The binder, a helical miniprotein of 94 residues, covered a patch of helices and loops on a restriction system protein with an Mrr-like N-terminal domain. The surface mixed charged and polar side chains with an accessible tryptophan. All structures and outcomes here were computed, and none came from an assay.

Target sequence: MSHGGEVERYMKDPGLLVELCRKVIERLDTGSENGETAAMEAQLREIARTIDKLDKQGVPVPDALRAEKTRLAAALGVSAEATQMLNHLADELEELLKELKDRIGRTPEAAPTKKPRTKRSKSPKTDKAILRILIIEALRHLGGSAPKNDVLKYMEEKLLGKLLPGDLEWREATNDHAWQNNACWERNAMKNDGILKADSTRGIWELSEGHR

Starting binder: SDQELLIAFLLALGKILTEIFAERQHEYYSRKFRENKGNPEEILEINEEQFEASQRFFESIEDFLRSMGISEEEIKRLEEILRDFYDDTLDRLQ

Predicted complex (target, then binder):
């Protein structure tokens, strides 16, 4: 398969990316326990049994055999700390997460109001709650059900002169302004919350019966 | 705690997947938009297609987190973080 085919495949079926993540986690849980560690444990047991037999028979144990026992025991000491290896990996991922949080300007969950951002702020955007209110208002005005573009047009008229600089940013990846993309995400959340119908015809936004 | 460690690991992995997805979304859809410049109906269709692909991606993330035993409250919180990260990544790419 060409690289272009794989990219397109994942873009059309994002569940494959999530499945890959699950397989990686499973490999981390089992690969460190089942591979070379199991083989070395079996080898160490056999060598130890052989040394014990030779000792009981009064036969001198070859130095090479004792050295191999020592090497395997040392290697298993490192590999038998599979929990330590997983903890080390977790520490490395935590550091990566810390670096990513520093880059994206982490917002503390329990922080007091007015905590300053740790990096340059993005331009301000209209609050999700305001977008949600306007979607409901638009749909009620339009009869409870309307094409997406009609809802967005109504919202644009109500936001005239009120859009914040971040709302007006052009998004190349979505070919629209940021506020329009944010409105689509808010509509998605409203479907999950039961405010909008989840099974509407493609391109049609609808209020649930209880919210008309 | 072990729960906090699992959540941190899953979030870090989710960010890696989200960055890969965002890069591929930008590469694919930016080209489709350029190729259809001047065709307003096709641009709107491509925009809808792009949003639906993003929606399916985050739905798959939710299903994955749910299968790992993460509560619905935590799934909502993690998805919000990942969605913000997705948006930030797209902004960096343009």
């Amino acid at each position: 398969m060409s690289h272009g085919g794989e990219v397109e495949r994942y873009m059309k079926d994002p569940g494959l990316l999530v499945e890959l993540c699950r397989k990686v986690i499973e490999r981390l849980d089992t690969g460190s326990e089942n591979g070379e560690t199991a083989a070395m444990e079996a080898q160490l047991r056999e060598i130890a049994r052989t040394i014990d037999k030779l000792d009981k028979q009064g036969v001198p144990v070859p130095d090479a055999l004792r050295a191999e026992k020592t090497r395997l025991a040392a290697a298993l000491g490192v590999s038998a700390e599979a929990t330590q290896m997983l903890n080390h990996l977790a520490d490395e991922l935590e550091e990566l997460l810390k670096e990513l949080k520093d880059r994206i300007g982490r917002t503390p969950e329990a922080a007091p109001t007015k905590k300053p951002r740790t990096k340059r702020s993005k331009s301000p955007k209209t609050d999700k709650a305001i977008l949600r209110i306007l979607i409901i208002e638009a749909l009620r005005h339009l009869g409870g059900s309307a094409p997406k573009n009609d809802v967005l047009k109504y919202m644009e008229e109500k936001l005239l002169g009120k859009l914040l600089p971040g709302d007006l940013e052009w998004r190349e990846a979505t070919n629209d302004h940021a506020w329009q993309n944010n409105a689509c995400w808010e509509r998605n959340a409203m479907k999950n919350d039961g405010i909008l119908k989840a099974d509407s015809t493609r391109g049609i936004w609808e209020l649930s019966e209880g919210h008309r | 705690s072990d729960q906090e460690l699992l959540i941190a690991f899953l979030l870090a992995l989710g960010k890696i997947l989200t960055e890969i997805f965002a890069e591929r979304q930008h590469e694919y859809y930016s080209r489709k938009f350029r190729e259809n410049k001047g065709n307003p109906e096709e641009i709107l269709e491509i925009n809808e297609e792009q949003f639906e692909a993003s929606q399916r991606f985050f739905e798959s993330i939710e299903d994955f987190l749910r299968s790992m035993g993460i509560s619905e409250e935590e799934i909502k919180r993690l998805e919000e973080i990942l969605r913000d990260f997705y948006d930030d990544t797209l902004d960096r790419l343009q």

The first mutant combined E49K and R83I. Binder E49 had grazed target R202, while R83 lay against target W185, close to the like charge of K128. It scored above the starting design and became the running best. K49 still only grazed R202, I83 kept the W185 contact, and binder D84 took over from E80 in pairing with K128. Removing a repulsion while keeping a nonpolar contact probably helped, though neither replacement was tested alone.

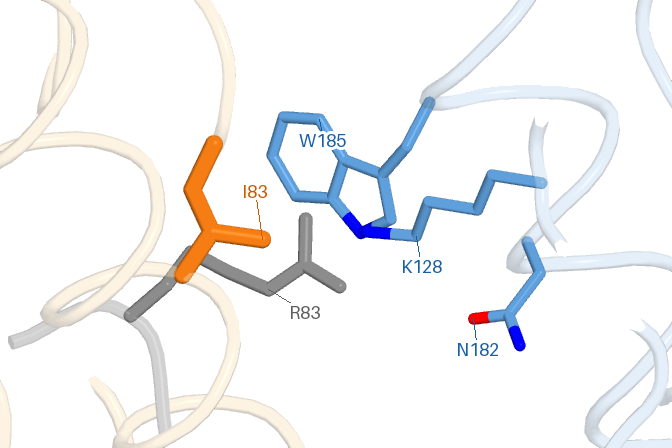
R83I is shown with target K128, N182 and W185, with the old side chain gray, the new one orange and target residues blue. Here and below, any dashes link polar atoms that lie close in one sampled model; the text follows the consensus of the predictions, so the two can differ.

E27K reversed a charge in binder helix 1, at a position with no lasting target contact. Predicted affinity rose, and the replacement was carried forward. K27 found no partner either, but the pose shifted, pairing binder R24 with target D29 and setting binder F57 and F64 against target leucines. Any benefit was presumably indirect.

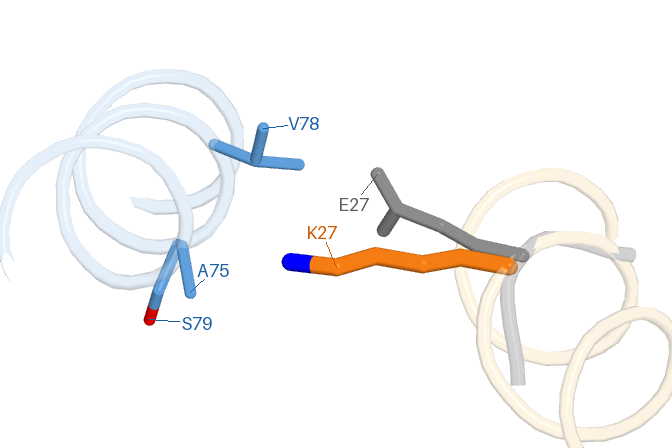
E27K is shown near target A75, V78 and S79.

E45L and E52R replaced two helix 2 glutamates that both formed salt bridges with target R202. This mutant was inferior by the score. L45 lost contact, and R52 put a positive charge beside the arginine, suggesting that R202 needed acidic partners.

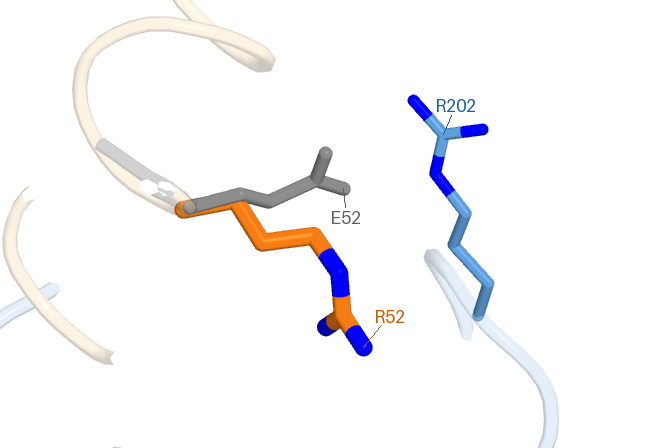
E52R is shown with target R202.

Binder S54 rested on target W185, and M68 on target Y10, L17 and L20, before the replacements S54L and M68F. The mutant scored far below the running best. L54 still met W185, but F68 only brushed target I25, and the binder adopted a different pose. The rigid ring may have fitted poorly where methionine could flex, although leucine could share the blame.

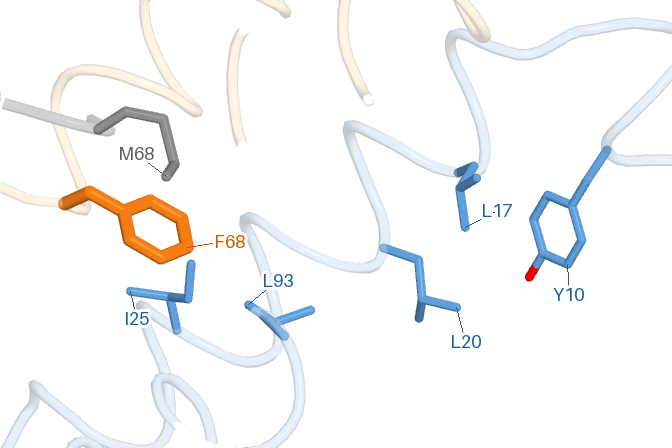
M68F is shown with target Y10, L17, L20, I25 and L93.

I20Q was paired with D87Y. Binder I20 had touched target L89, and D87 had a salt bridge to target R171 and hydrogen bonds to N181 and W185. Predicted affinity held roughly level, so neither was kept. Q20 lost contact, while Y87 retained both hydrogen bonds and lay against R171 and T174. Its broader packing may have offset the missing charge.

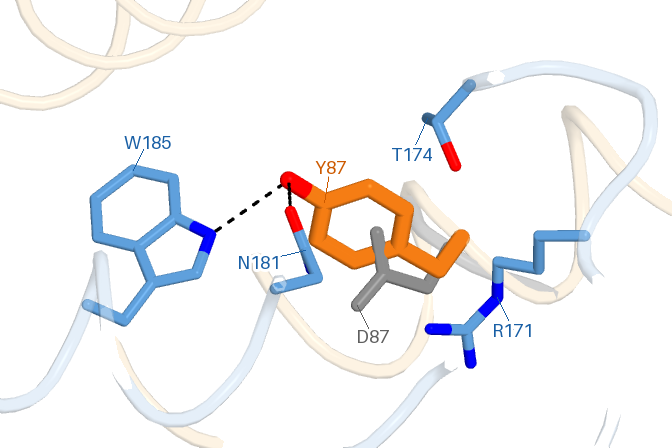
D87Y is shown with target R171, T174, N181 and W185.

Q3E and F58M altered a glutamine that skimmed target H3 and V7 and a phenylalanine lying on target W185. The score was essentially unchanged. Binder E3 settled against H3 and M58 stayed on W185, so a flexible nonpolar side chain apparently could stand in for the ring.

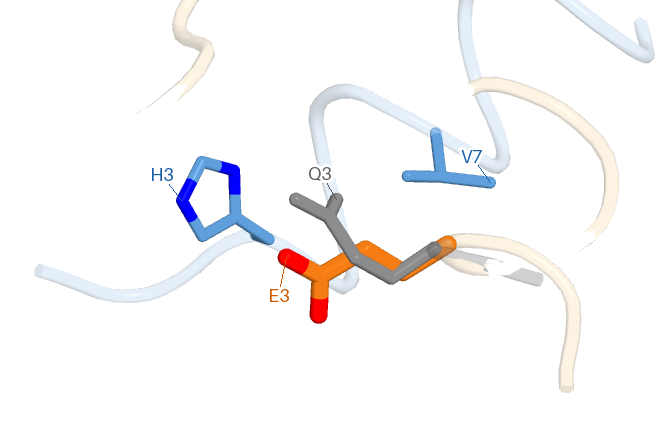
Q3E is shown with target H3 and V7.

Y29S shortened a helix 1 residue that had no consistent hold on the target. Predicted affinity fell. S29 reached target A173, but the pose moved, and binder I43 and N47 lost contacts with target N175 and D176. The tyrosine may have supported the binder's own structure.

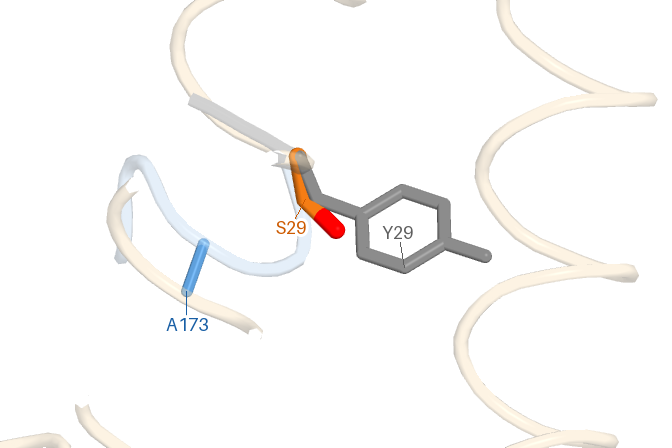
Y29S is shown with target A173.

In the mutant with L5E and N47K, binder L5 had lacked a partner, whereas N47 had hydrogen-bonded to target D176 and the T174 backbone. It scored on a par with the running best. E5 remained unpaired, and K47 met N175 and formed a salt bridge with D176, perhaps an even trade for the hydrogen bonds.

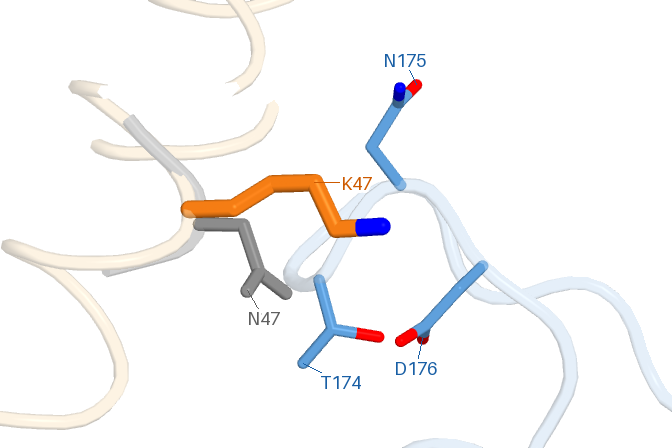
N47K is shown with target T174, N175 and D176.

E52Q and D91N turned two binder acids, paired with target R202 and R171 respectively, into amides. Predicted affinity fell steeply. Q52 still touched R202 and N91 hydrogen-bonded to R171, but both salt bridges were gone, and binder K49 now sat near the like charge of R202. With shape nearly preserved, lost charge was the likely cause at one or both sites.

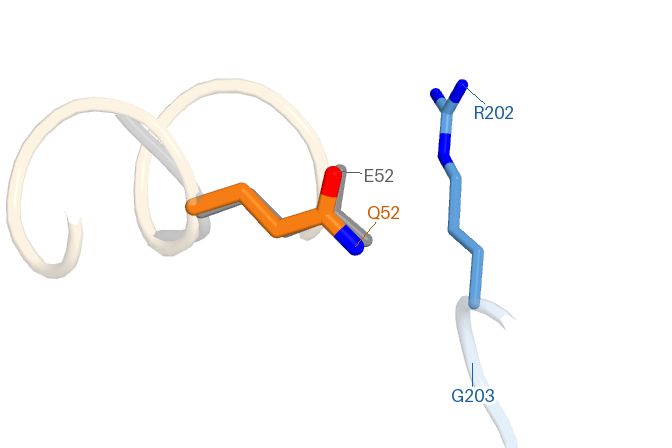
E52Q is shown with target R202 and G203.

Binder I43, which lay on target N175, and D84, the partner of target K128, were changed by I43Y and D84S. By the score, the mutant was greatly inferior. Y43 barely reached N175, S84 only grazed target K122, and binder N47 and Q50 lost hydrogen bonds to the target loop. Both a disturbed loop fit and the missing salt bridge could have contributed.

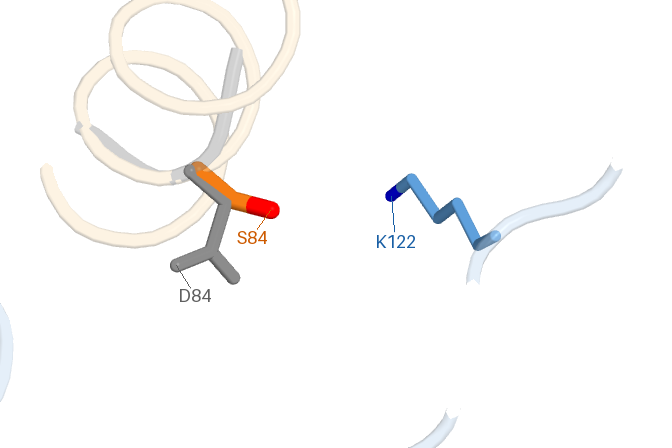
D84S is shown with target K122.

F51V and G69M replaced a ring seated on target C184 and W185 and a loop glycine that skimmed target E6. The mutant scored below the running best. Neither new residue held a contact, and binder Q55 lost its hydrogen bond to target N188. Valine was probably too short, though losing glycine may also have strained the binder's loop.

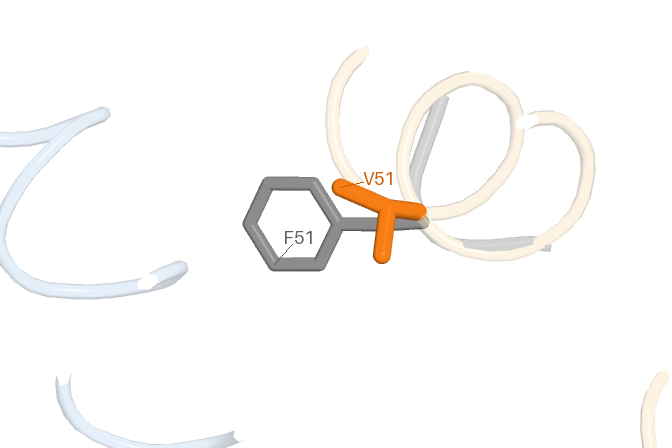
F51V is shown, with no target residue close enough to draw.

F33S came with I61K. Binder F33 had covered target T174 and N175, while I61 had lightly touched target V24. A large fall in predicted affinity followed. S33 only brushed E172 and N175, and K61 had no steady partner. Losing the ring's cover of the loop, or putting charge at a nonpolar position, could explain it.

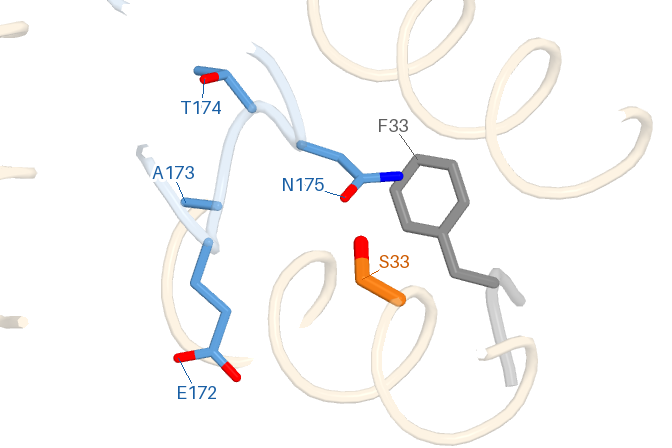
F33S is shown with target E172, A173, T174 and N175.

Q50I replaced a glutamine that touched target T174 and hydrogen-bonded to the A173 backbone. The mutant was neither superior nor inferior by the score. I50 kept only the packing, so that hydrogen bond seemed dispensable. Binder E80 also took over from D84 at target K128.

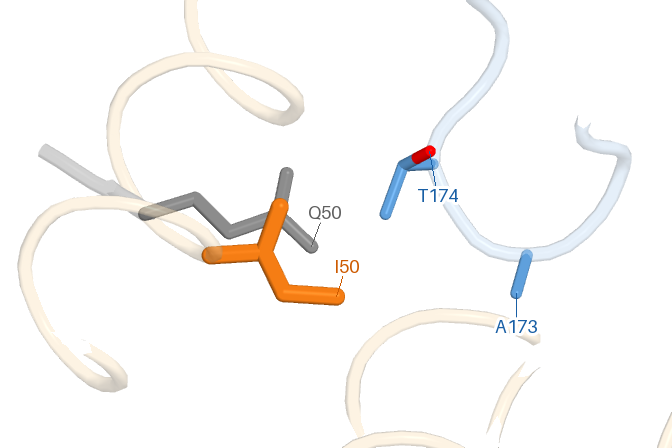
Q50I is shown with target A173 and T174.

Q55E put a charge on the binder residue that packed against and hydrogen-bonded to target N188. Predicted affinity stayed about the same. E55 formed salt bridges with target R187 and K191 instead, while binder E48 lost its bridge to target K148. The gains and losses may have cancelled.

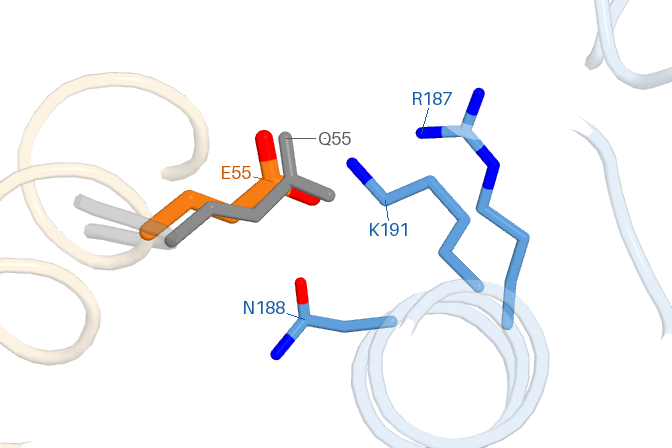
Q55E is shown with target R187, N188 and K191.

E52D and E79H changed a partner of target R202 and a glutamate that grazed target N192. This mutant scored far below the running best. Neither new side chain kept a contact, and the pose changed altogether. Aspartate retained the charge but was one carbon shorter, so reach probably mattered too, although the histidine's effect was not separated.

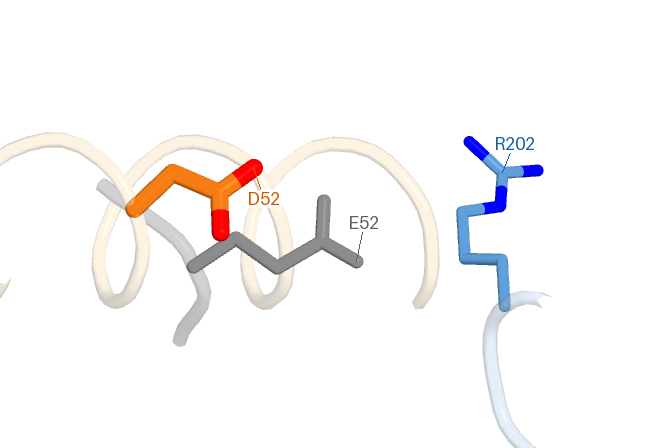
E52D is shown with target R202.

Before E48V and F51W, binder E48 paired with target K148 and F51 lay on target C184 and W185. Predicted affinity dropped sharply. V48 only skimmed R202 and G203, W51 touched just C184, and binder S54 left W185. Since the K148 bridge had vanished harmlessly with Q55E, an oversized ring at 51 was a plausible contributor.

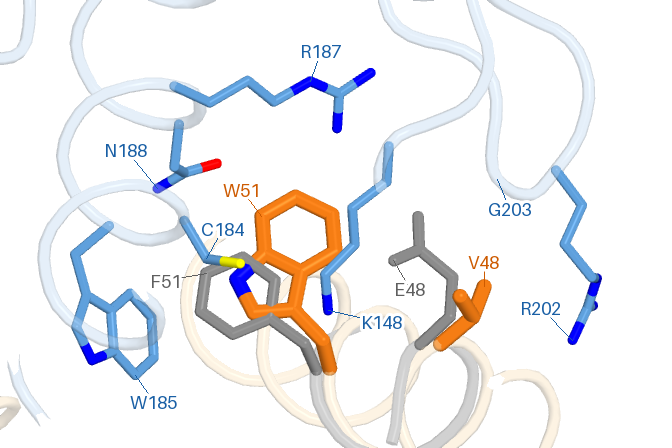
F51W and E48V are shown with target K148, C184, W185, N188 and R202.

N47Q and S54K lengthened two binder residues, one hydrogen-bonded to target D176 and the T174 backbone, the other resting on target W185. The mutant was superior by the score and became the running best. Q47 bonded to the backbone of both T174 and N175, while K54 stayed on W185 and added a hydrogen bond to N181. Unlike leucine, lysine offered a polar tip beyond its nonpolar stem, which may have suited this site, but the credit could not be divided.

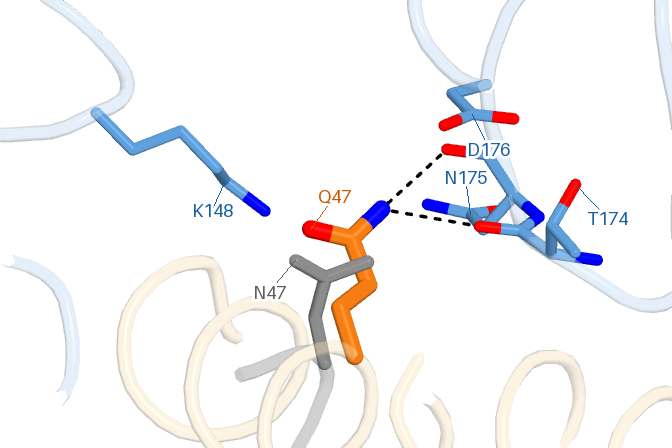
N47Q is shown with target K148, T174, N175 and D176.

F21H replaced a helix 1 ring that had no persistent target contact. Predicted affinity fell. H21 made none either, but the pose shifted and binder D84 lost its bridge to target K128. The local contacts did not explain this; the more polar ring may have loosened the binder's own packing.

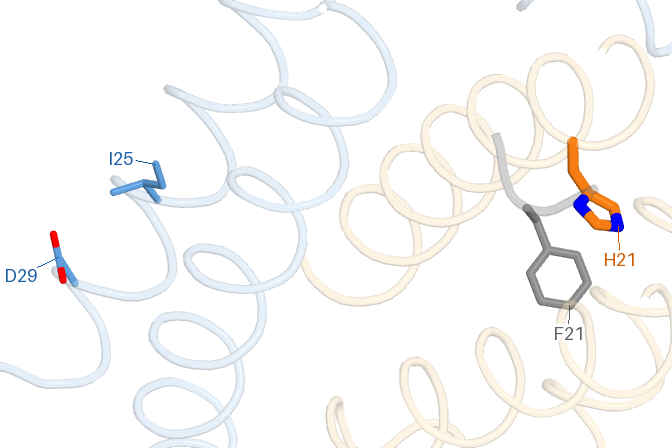
F21H is shown near target I25 and D29.

The best design overall carried E27K, N47Q, E49K, S54K and R83I. It scored far above the start, with a confidently predicted interface.

Final binder: SDQELLIAFLLALGKILTEIFAERQHKYYSRKFRENKGNPEEILEIQEKQFEAKQRFFESIEDFLRSMGISEEEIKRLEEILIDFYDDTLDRLQ

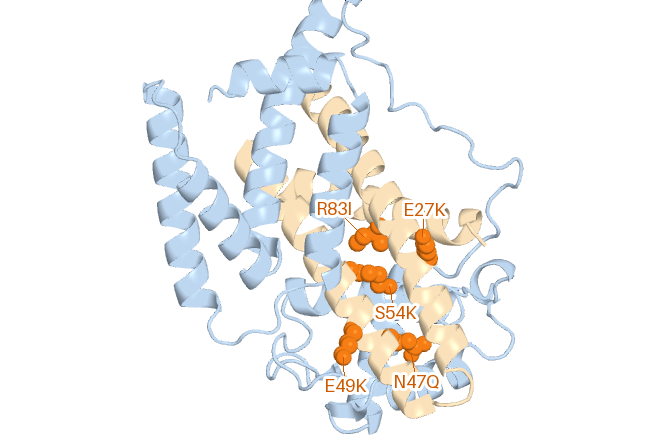
The whole final complex is shown with the target pale blue, the binder pale orange and the replaced side chains as orange spheres.

The predictions favored a largely nonpolar collar around target W185, formed by binder F51, F58, I83, Y86 and the stem of K54. Phenylalanine appeared to be the best fit tried at 51, whereas 58 tolerated methionine. Along the target loop from W170 to N175, they favored a ring at binder 33 and backbone hydrogen bonds such as those from Q47. Binder 50, 55 and 87 accepted other chemistry without gain.

Acids met the basic rim: binder E45 and E52 at target R202, E48 at K148, D84 at K128, D88 at K122 and D91 at R171. Glutamate at 52 had the most support, since every mutant that reversed, neutralized or shortened it scored lower, though each carried a second replacement. The predictions argued against stripping these acids, placing arginine beside target K128 or R202, and swapping binder F21 or Y29 for small or polar residues merely because they lacked target contacts.